The target is a Sel1 repeat superfamily protein from Neisseria shayeganii.

Target sequence: MLPLAEQGDREAQSNIGAMYAQGMGVAQDSQQALYWLHKAAEQGEASAQYHLGGMYLVGKGGIPQDLRLGATWIRKSAQQGLSDAQYNLGRMYRQGVGVNRDLRQAEIWLRKAAEQGHKDATQALQELQ

Starting minibinder sequence: VSLDGLSPREAAEAIRREMVALEREDVRQYREGLRRLRALGASDEALAAWARRFFRRVRRERR

A model of the two together, with the target as the first chain:
Amino acid sequence: MLPLAEQGDREAQSNIGAMYAQGMGVAQDSQQALYWLHKAAEQGEASAQYHLGGMYLVGKGGIPQDLRLGATWIRKSAQQGLSDAQYNLGRMYRQGVGVNRDLRQAEIWLRKAAEQGHKDATQALQELQ
Amino acid sequence: VSLDGLSPREAAEAIRREMVALEREDVRQYREGLRRLRALGASDEALAAWARRFFRRVRRERR
């Protein structure tokens, strides 16, 4: 998997990033996770964009917290249709996490996630109103 | 989980807790599968191919 990732395979890069993030067959290493997830995210791999965004929301393991950068990556994943990203982007707009608080945007993104059958998005949409 | 009453930083942390790369059960299954294949003497190439299929399945199921 590492040779494919080094050759630019975004799926391999996303997988290795996840392995380092959660210590799966390698020692957990947030810096290695950030490195590989960035490579995959820049190639538009939606799962990597989502996870990279999440890492910036908290900033663990020597990664500085950056709510705006986190929101930027989560929005890119949501724009590609990942329902988990749409759901959490909606909640981020509701609470002003990395974006200016905007209830109209919150409703838009929560509806998109609900339309894909996201299990929590319908309730979150109801709580918004 | 409701985010009402949380600051933006508190809300970010609450959202992050729900944003796992893989579920704990999937991580557990990966570690067990890796241990089992290593005990059977699987090559690095076989482990890599197995890992790629594992992630494809997990991601398909989370759509």

All structures and outcomes described here are computed predictions, with no experiment to confirm them.

## Variant 1: position 16

The substitution Arg16 to Gly, in the binder's first helix, removes a side chain that lies against target Gly54 and Val58 and hydrogen-bonds to the Gly54 backbone. Following this change, the binder is predicted to bind more tightly. Gly16 only grazes the target, but binder Ala12 now reaches target Leu67, and binder Val20 meets target Gly54 and Gln22. Shedding bulk probably lets the helix seat better. This variant becomes the parent sequence.

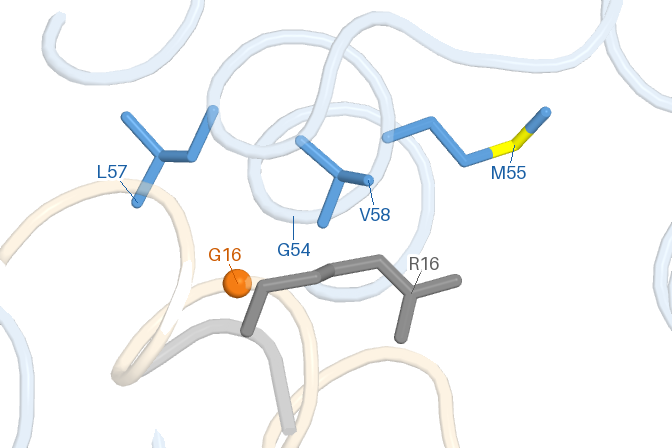
Arg16 to Gly, with the old side chain in gray, the new residue in orange and target Gly54, Met55, Leu57 and Val58 in blue. These views use one predicted model apiece and draw its polar contacts as dashes; the text goes by what most predictions agree on, which may be fewer bonds.

## Variant 2: position 19

Met19 to Phe alters a first-helix residue nestled among target Tyr50, Gly54, Ile74 and Asn88. According to the prediction, the variant binds worse than the parent sequence. The ring keeps these partners and adds target Leu57, which binder Ala12 and Ile15 both lose. A rigid ring may crowd its neighbors where flexible methionine adapts. Met19 stays.

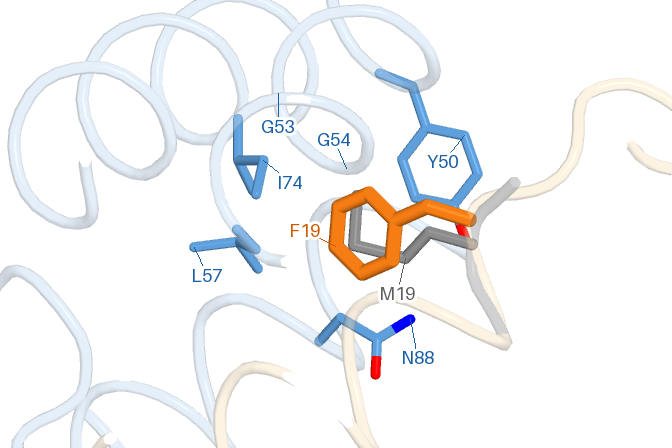
Met19 to Phe, with target Tyr50, Gly54, Leu57, Ile74 and Asn88.

## Variant 3: positions 29 and 30

Gln29 to Glu and Tyr30 to Phe change the binder's second helix. Gln29 has no lasting target contact, while Tyr30 rests on target Met19 and Met24. In a word, predicted binding is better. Phe30 holds the same methionines, Glu29 remains free, and binder Ala51 gains target Met1. A ring without a hydroxyl may suit this nonpolar patch, though neither substitution is tested alone. Both are carried forward.

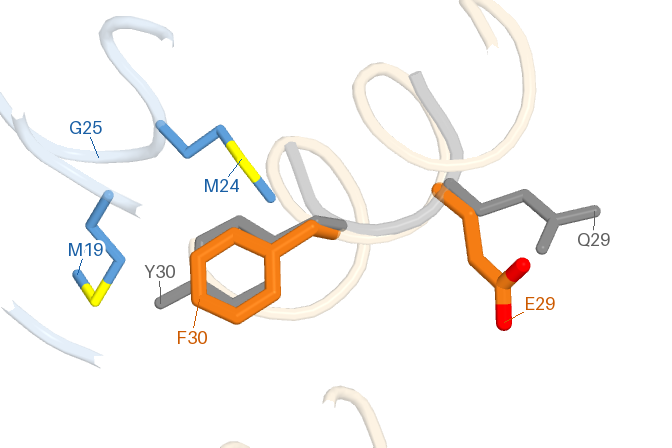
Tyr30 to Phe and Gln29 to Glu, with target Met19, Met24 and Gly25.

## Variant 4: positions 21 and 22

Ala21 to Glu and Leu22 to Ser fall in the loop after the binder's first helix. Ala21 brushes target Gln22, and Leu22 covers target Gln22 and Met24. Computed affinity declines from that of the parent sequence. Glu21 remains marginal, while Ser22 keeps target Gln22 but loses Met24. The missing nonpolar contact is a plausible cause, and neither substitution is kept.

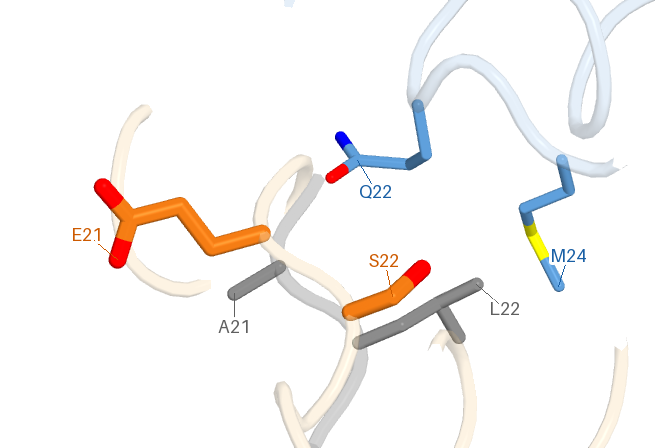
Leu22 to Ser and Ala21 to Glu, with target Gln22 and Met24.

## Variant 5: position 52

Arg52 to Ala shortens a side chain of the binder's third helix that leans on target Glu11. Modeling suggests that the binder roughly retains its affinity. Ala52 scarcely reaches target Glu11 and Asn15, so the arginine's contact seems dispensable here. The parent sequence keeps Arg52.

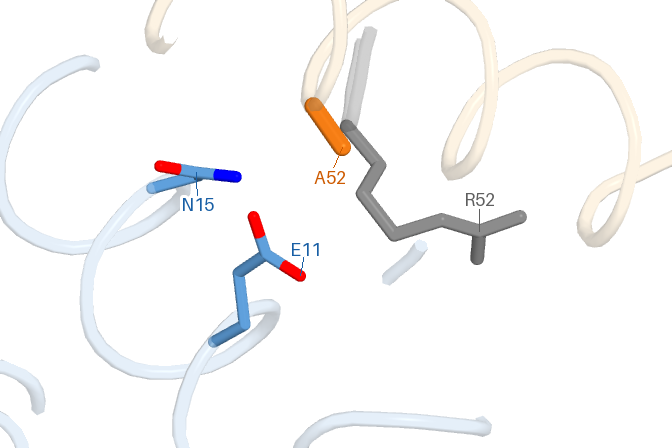
Arg52 to Ala, with target Glu11 and Asn15.

## Variant 6: positions 22 and 50

Leu22 to Ala trims the loop residue covering target Gln22 and Met24, and Trp50 to Phe changes a third-helix residue with no stable target contact. The predicted interaction suffers greatly. Ala22 hydrogen-bonds to target Gln22 through its backbone but leaves Met24, and Phe50 stays off the interface. Alanine is probably too short, although an effect of Phe50 on the fold cannot be excluded. Both are discarded.

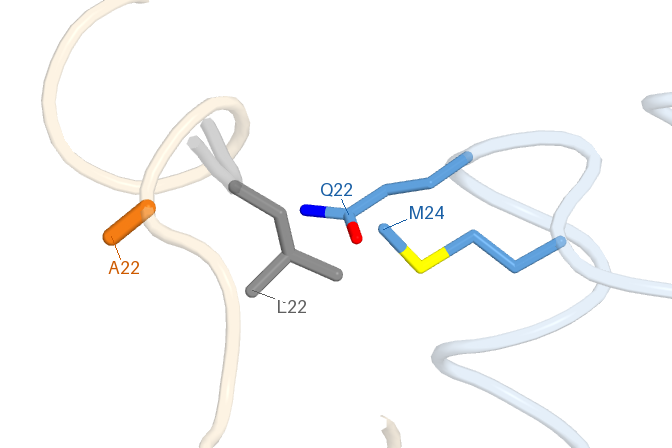
Leu22 to Ala, with target Gln22 and Met24.

## Variant 7: position 22

Leu22 to Ser now comes alone, again replacing the leucine on target Gln22 and Met24. The binder is expected to bind far less tightly. Ser22 holds no persistent contact, and binder Val20 loses its backbone hydrogen bond to target Gln22. This isolates position 22, which appears to need a sizable nonpolar side chain. The contacts do not establish why serine costs less alongside Glu21. Leu22 stays.

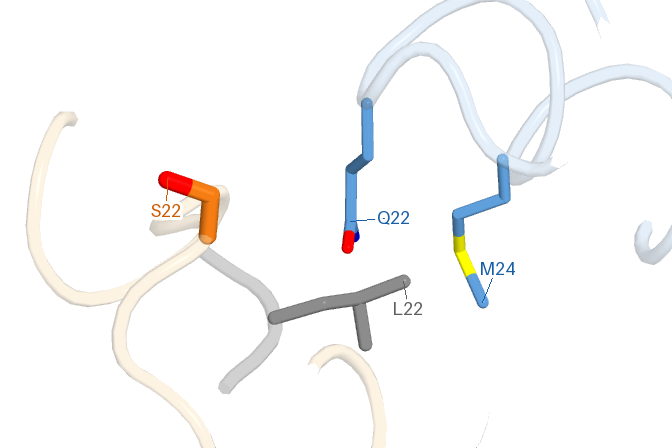
Leu22 to Ser, with target Gln22 and Met24.

## Variant 8: position 62

Arg62 to Glu reverses the charge of a third-helix residue that hydrogen-bonds to target Tyr50 and forms a salt bridge with target Asp84. By prediction, the variant binds about as well as the parent sequence. Glu62 nevertheless sits near the like-charged Asp84, so the contacts do not explain the tolerance. The substitution is not adopted.

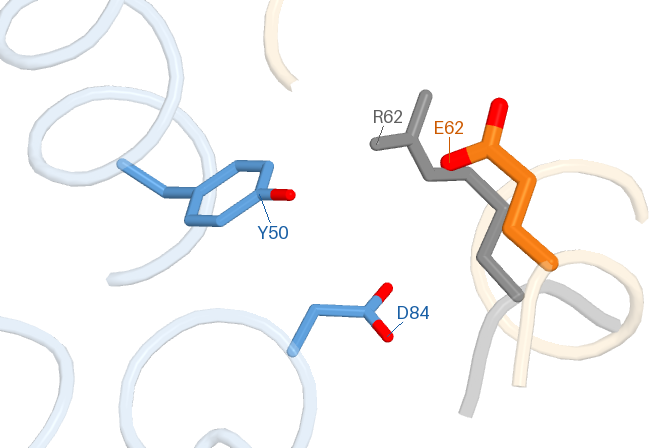
Arg62 to Glu, with target Tyr50 and Asp84.

## Variant 9: position 55

Phe55 to Leu replaces a third-helix ring that spans target Asn15, Ala18, Met19 and Met24. In short, modeled binding is far worse. Leu55 reaches only target Asn15 and Met19, and binder Ala51, Phe54 and Arg59 also lose contacts. The broad ring probably fills this surface in a way that leucine cannot. Phe55 stays.

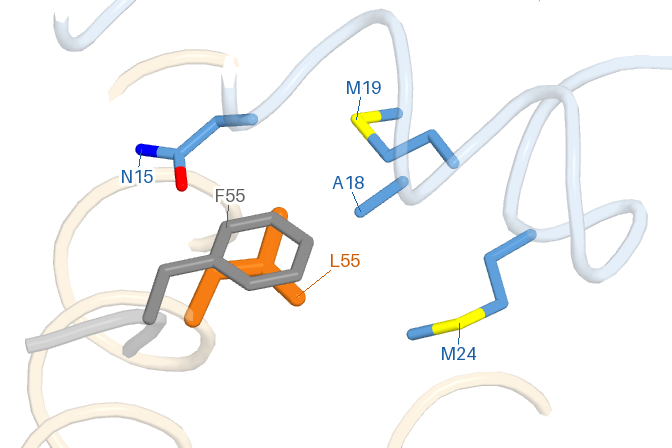
Phe55 to Leu, with target Asn15, Ala18, Met19 and Met24.

## Variant 10: positions 22 and 48

Leu22 to Met changes the loop residue on target Gln22 and Met24, and Ala48 to Asp changes a third-helix residue touching target Met1. Computed affinity improves over the parent sequence. Met22 preserves leucine's contacts, Asp48 adds target Leu4, and binder Arg52 gains a salt bridge with target Asp9. A more adaptable loop side chain or a better hold on the target's N-terminal region could be responsible. Both substitutions enter the parent sequence.

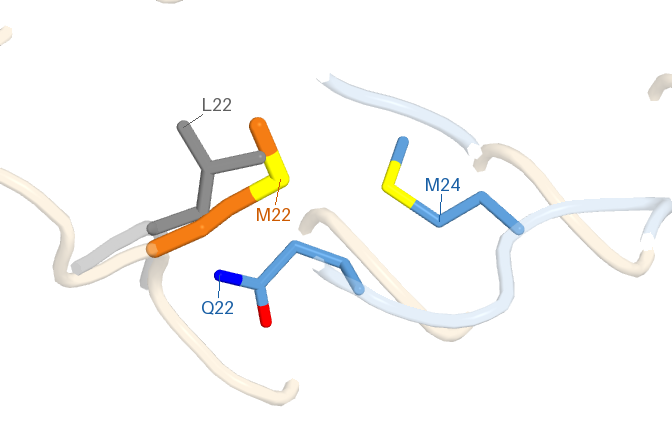
Leu22 to Met, with target Gln22 and Met24.

## Variant 11: positions 11 and 20

Ala11 to Ile and Val20 to Ala both lie in the binder's first helix. Ala11 skims target Gln95 and Val97, while Val20 sits against target His51, Gly54 and Met55. Modeling suggests that the binder loses affinity. Ile11 meets its neighbors more fully, but Ala20 retains only the backbone hydrogen bond to target Gln22. The loss of valine's packing may outweigh the gain, and neither change is kept.

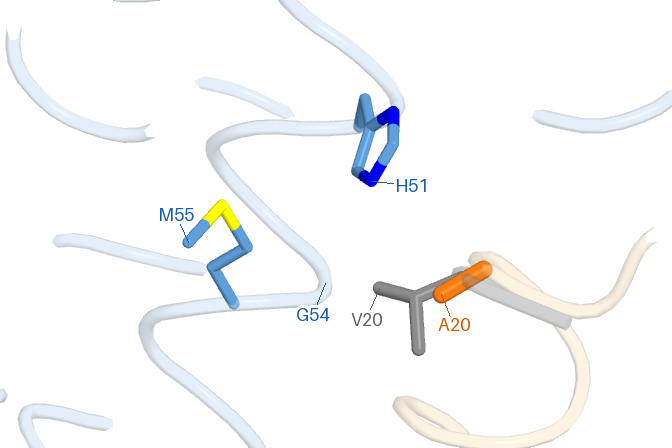
Val20 to Ala, with target His51, Gly54 and Met55.

## Variant 12: positions 11 and 55

Ala11 to Ser accompanies Phe55 to Asn. The alanine lightly touches target Gln95 and Val97, and the ring covers target Asn15, Ala18, Met19 and Met24. The modeled interaction suffers severely. Ser11 and Asn55 hydrogen-bond to target Gln95 and Asn15, respectively, but the binder shifts and its Met22 comes away from the target. Given the result with Leu55, the missing ring is the likelier cause. Both are rejected.

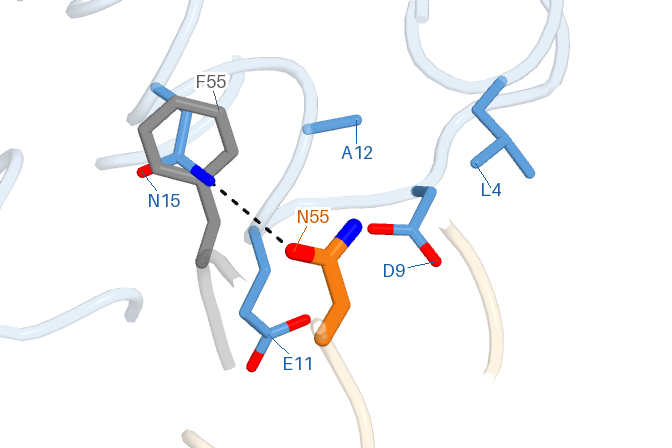
Phe55 to Asn, with the parent binder laid onto the new pose beside target Leu4, Asp9, Glu11 and Asn15.

## Variant 13: positions 34 and 63

Leu34 to Val shortens a second-helix residue resting on target Gly25, and Arg63 to Ser changes the binder's last residue, at the fringe of target Ser83 and Asp84. Following these substitutions, the binder is predicted to bind about as tightly as the parent sequence. Val34 and Ser63 make only glancing contacts, while binder Asp44 gains target Pro3. Both positions seem peripheral, and the parent sequence is unchanged.

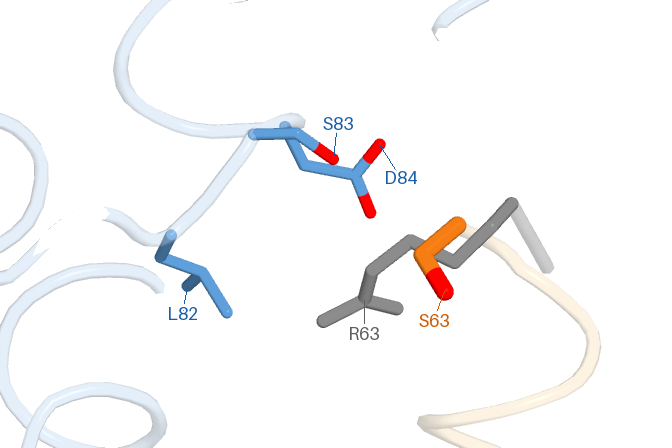
Arg63 to Ser, with target Leu82, Ser83 and Asp84.

## Variant 14: positions 16 and 58

Gly16 to Trp adds a ring where the binder just grazes target Gly54, Leu57 and Val58. Val58 to Ile changes the binder's own third-helix valine, which has no regular target partner. According to the prediction, the variant binds worse. Trp16 contacts target Gly54, Met55, Val58 and Lys60, but binder Ala12 and Ile15 lose packing, and Ile58 stays unengaged. Like arginine, tryptophan may prop the helix away, though its effect is not isolated. Neither is kept.

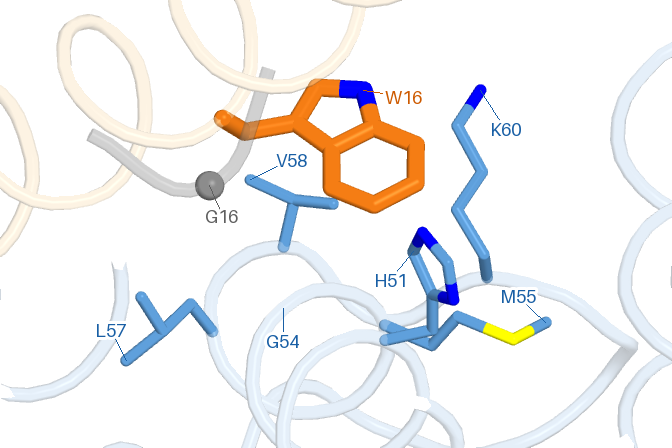
Gly16 to Trp, with target Gly54, Met55, Val58 and Lys60.

## Variant 15: positions 9 and 19

Arg9 to Glu and Met19 to Pro alter the binder's first helix. Arg9 hydrogen-bonds to target Gln65, and Met19 lies among target Tyr50, Gly54, Ile74 and Asn88. Put briefly, predicted binding is much worse. Glu9 hardly reaches target Gln65, and Pro19 loses target Ile74 and Asn88. Either loss could contribute, and both substitutions are dropped.

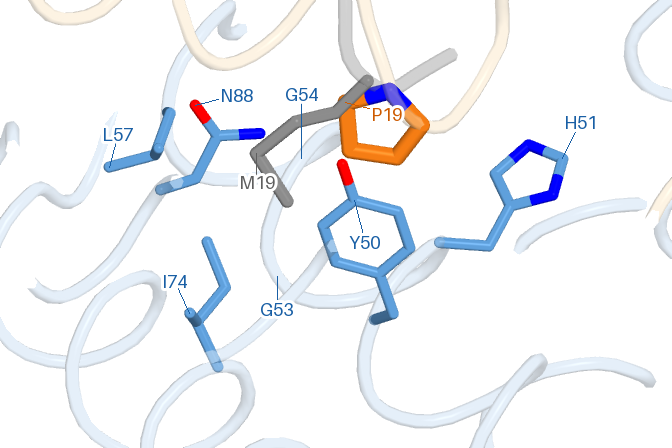
Met19 to Pro, with target Tyr50, Gly54, Ile74 and Asn88.

## Variant 16: position 19

Met19 to Pro, now alone, replaces the same methionine among target Tyr50, Gly54, Ile74 and Asn88. Computed affinity declines steeply. Pro19 again keeps only target Tyr50 and Gly54, and binder Val20 loses target Gly54 and Met55. Proline thus suffices for a large predicted loss, probably because it lacks methionine's reach and strains the helix. Met19 stays.

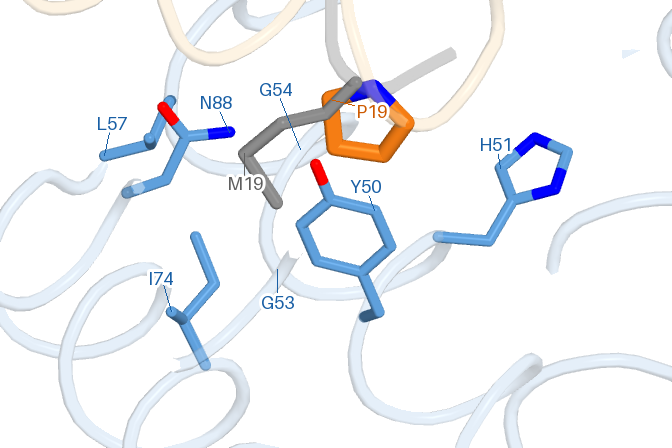
Met19 to Pro, with target Tyr50, His51, Gly54, Ile74 and Asn88.

## Variant 17: positions 22 and 31

Met22 to Ser replaces the loop residue on target Gln22 and Met24. Arg31 to Lys changes a second-helix residue that hydrogen-bonds to the backbone of target Gln22 and Gly23. The predicted interaction suffers heavily. Ser22 disengages, and Lys31 only skims that backbone. Serine has already proved costly in this loop, so lysine's share is uncertain. Neither is retained.

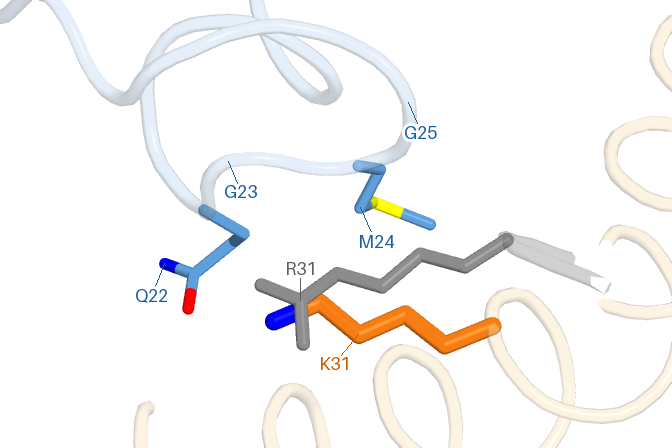
Arg31 to Lys, with target Gln22, Gly23, Met24 and Gly25.

## Variant 18: positions 34 and 56

Leu34 to Gln changes the binder's contact with target Gly25, and Arg56 to Thr replaces a third-helix residue salt-bridged to target Glu11. With these substitutions, the binder is expected to bind less tightly. Gln34 has no lasting contact, and Thr56 barely reaches Glu11. Because position 34 tolerated reduced contact earlier, the salt bridge is a plausible cause, though glutamine's polarity may also matter. The parent sequence stands.

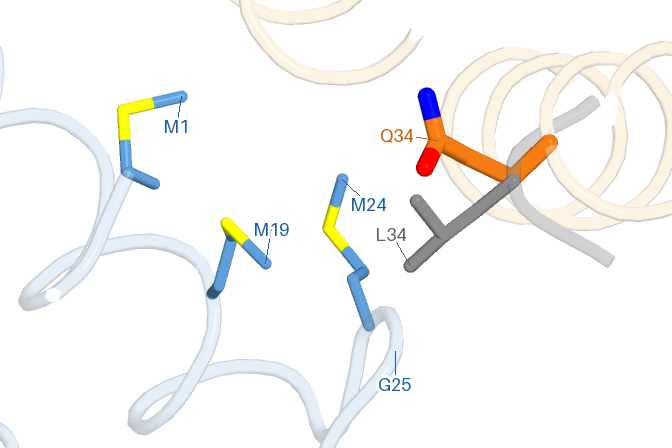
Leu34 to Gln, with target Met1, Met19, Met24 and Gly25.

## Variant 19: positions 1 and 18

Val1 to His and Glu18 to Met change binder residues that both hold target Arg91, the N-terminal valine by a backbone hydrogen bond and the first-helix glutamate by a salt bridge. According to the prediction, the variant binds far worse. It cannot be placed reliably on the target, so its contacts are unknown. Loss of the charge pair is one possible reason. Neither substitution is kept.

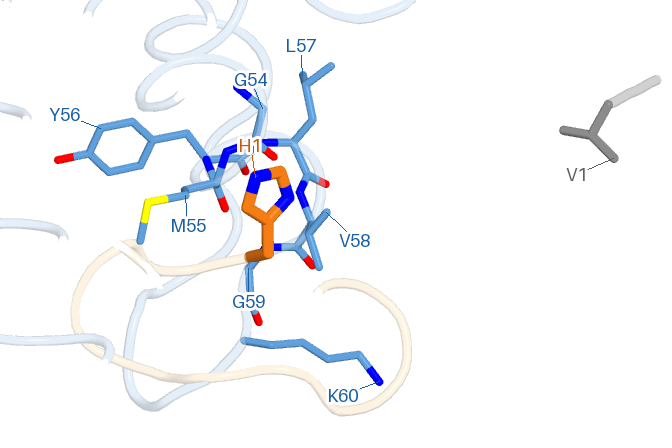
Val1 to His, with the variant laid onto the parent's pose and target residues Gly54 through Lys60 drawn.

## The resulting design

The best design is variant 10, which carries Arg16 to Gly, Leu22 to Met, Gln29 to Glu, Tyr30 to Phe and Ala48 to Asp. It is predicted to bind far better than the starting minibinder, and its modeled interface is confidently placed.

Final sequence: VSLDGLSPREAAEAIGREMVAMEREDVREFREGLRRLRALGASDEALDAWARRFFRRVRRERR

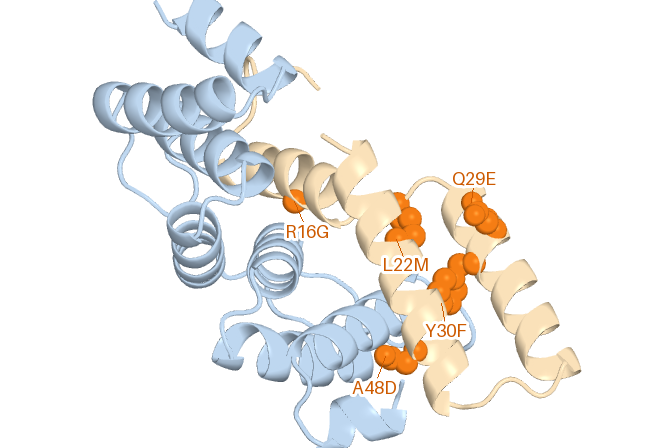
The whole final complex, with the target in pale blue, the binder in pale orange and side chains that differ from the start as orange spheres.

## What the target wants from a binder

The predictions favor well-fitted nonpolar side chains at binder positions 19, 22 and 55, where single substitutions give the clearest evidence. Position 19 prefers methionine, reaching target Tyr50, Gly54, Ile74 and Asn88, to phenylalanine or proline. Position 22 favors leucine or methionine against target Gln22 and Met24. Position 55 favors phenylalanine across target Asn15, Ala18, Met19 and Met24. Position 16, facing target Gly54 and Val58, does best with glycine among the residues tried.

Paired substitutions lend less certain support to binder Val20, Phe30 and Asp48. They also suggest keeping binder Glu18 with target Arg91, binder Arg31 with the target backbone at Gln22 and Gly23, and binder Arg56 with target Glu11. Binder positions 52, 62 and 63 tolerate the changes tried.

The predictions disfavor bulk at position 16, proline at 19, and small or polar replacements at 22 and 55. New contacts offer little when they come at the expense of the packing around them.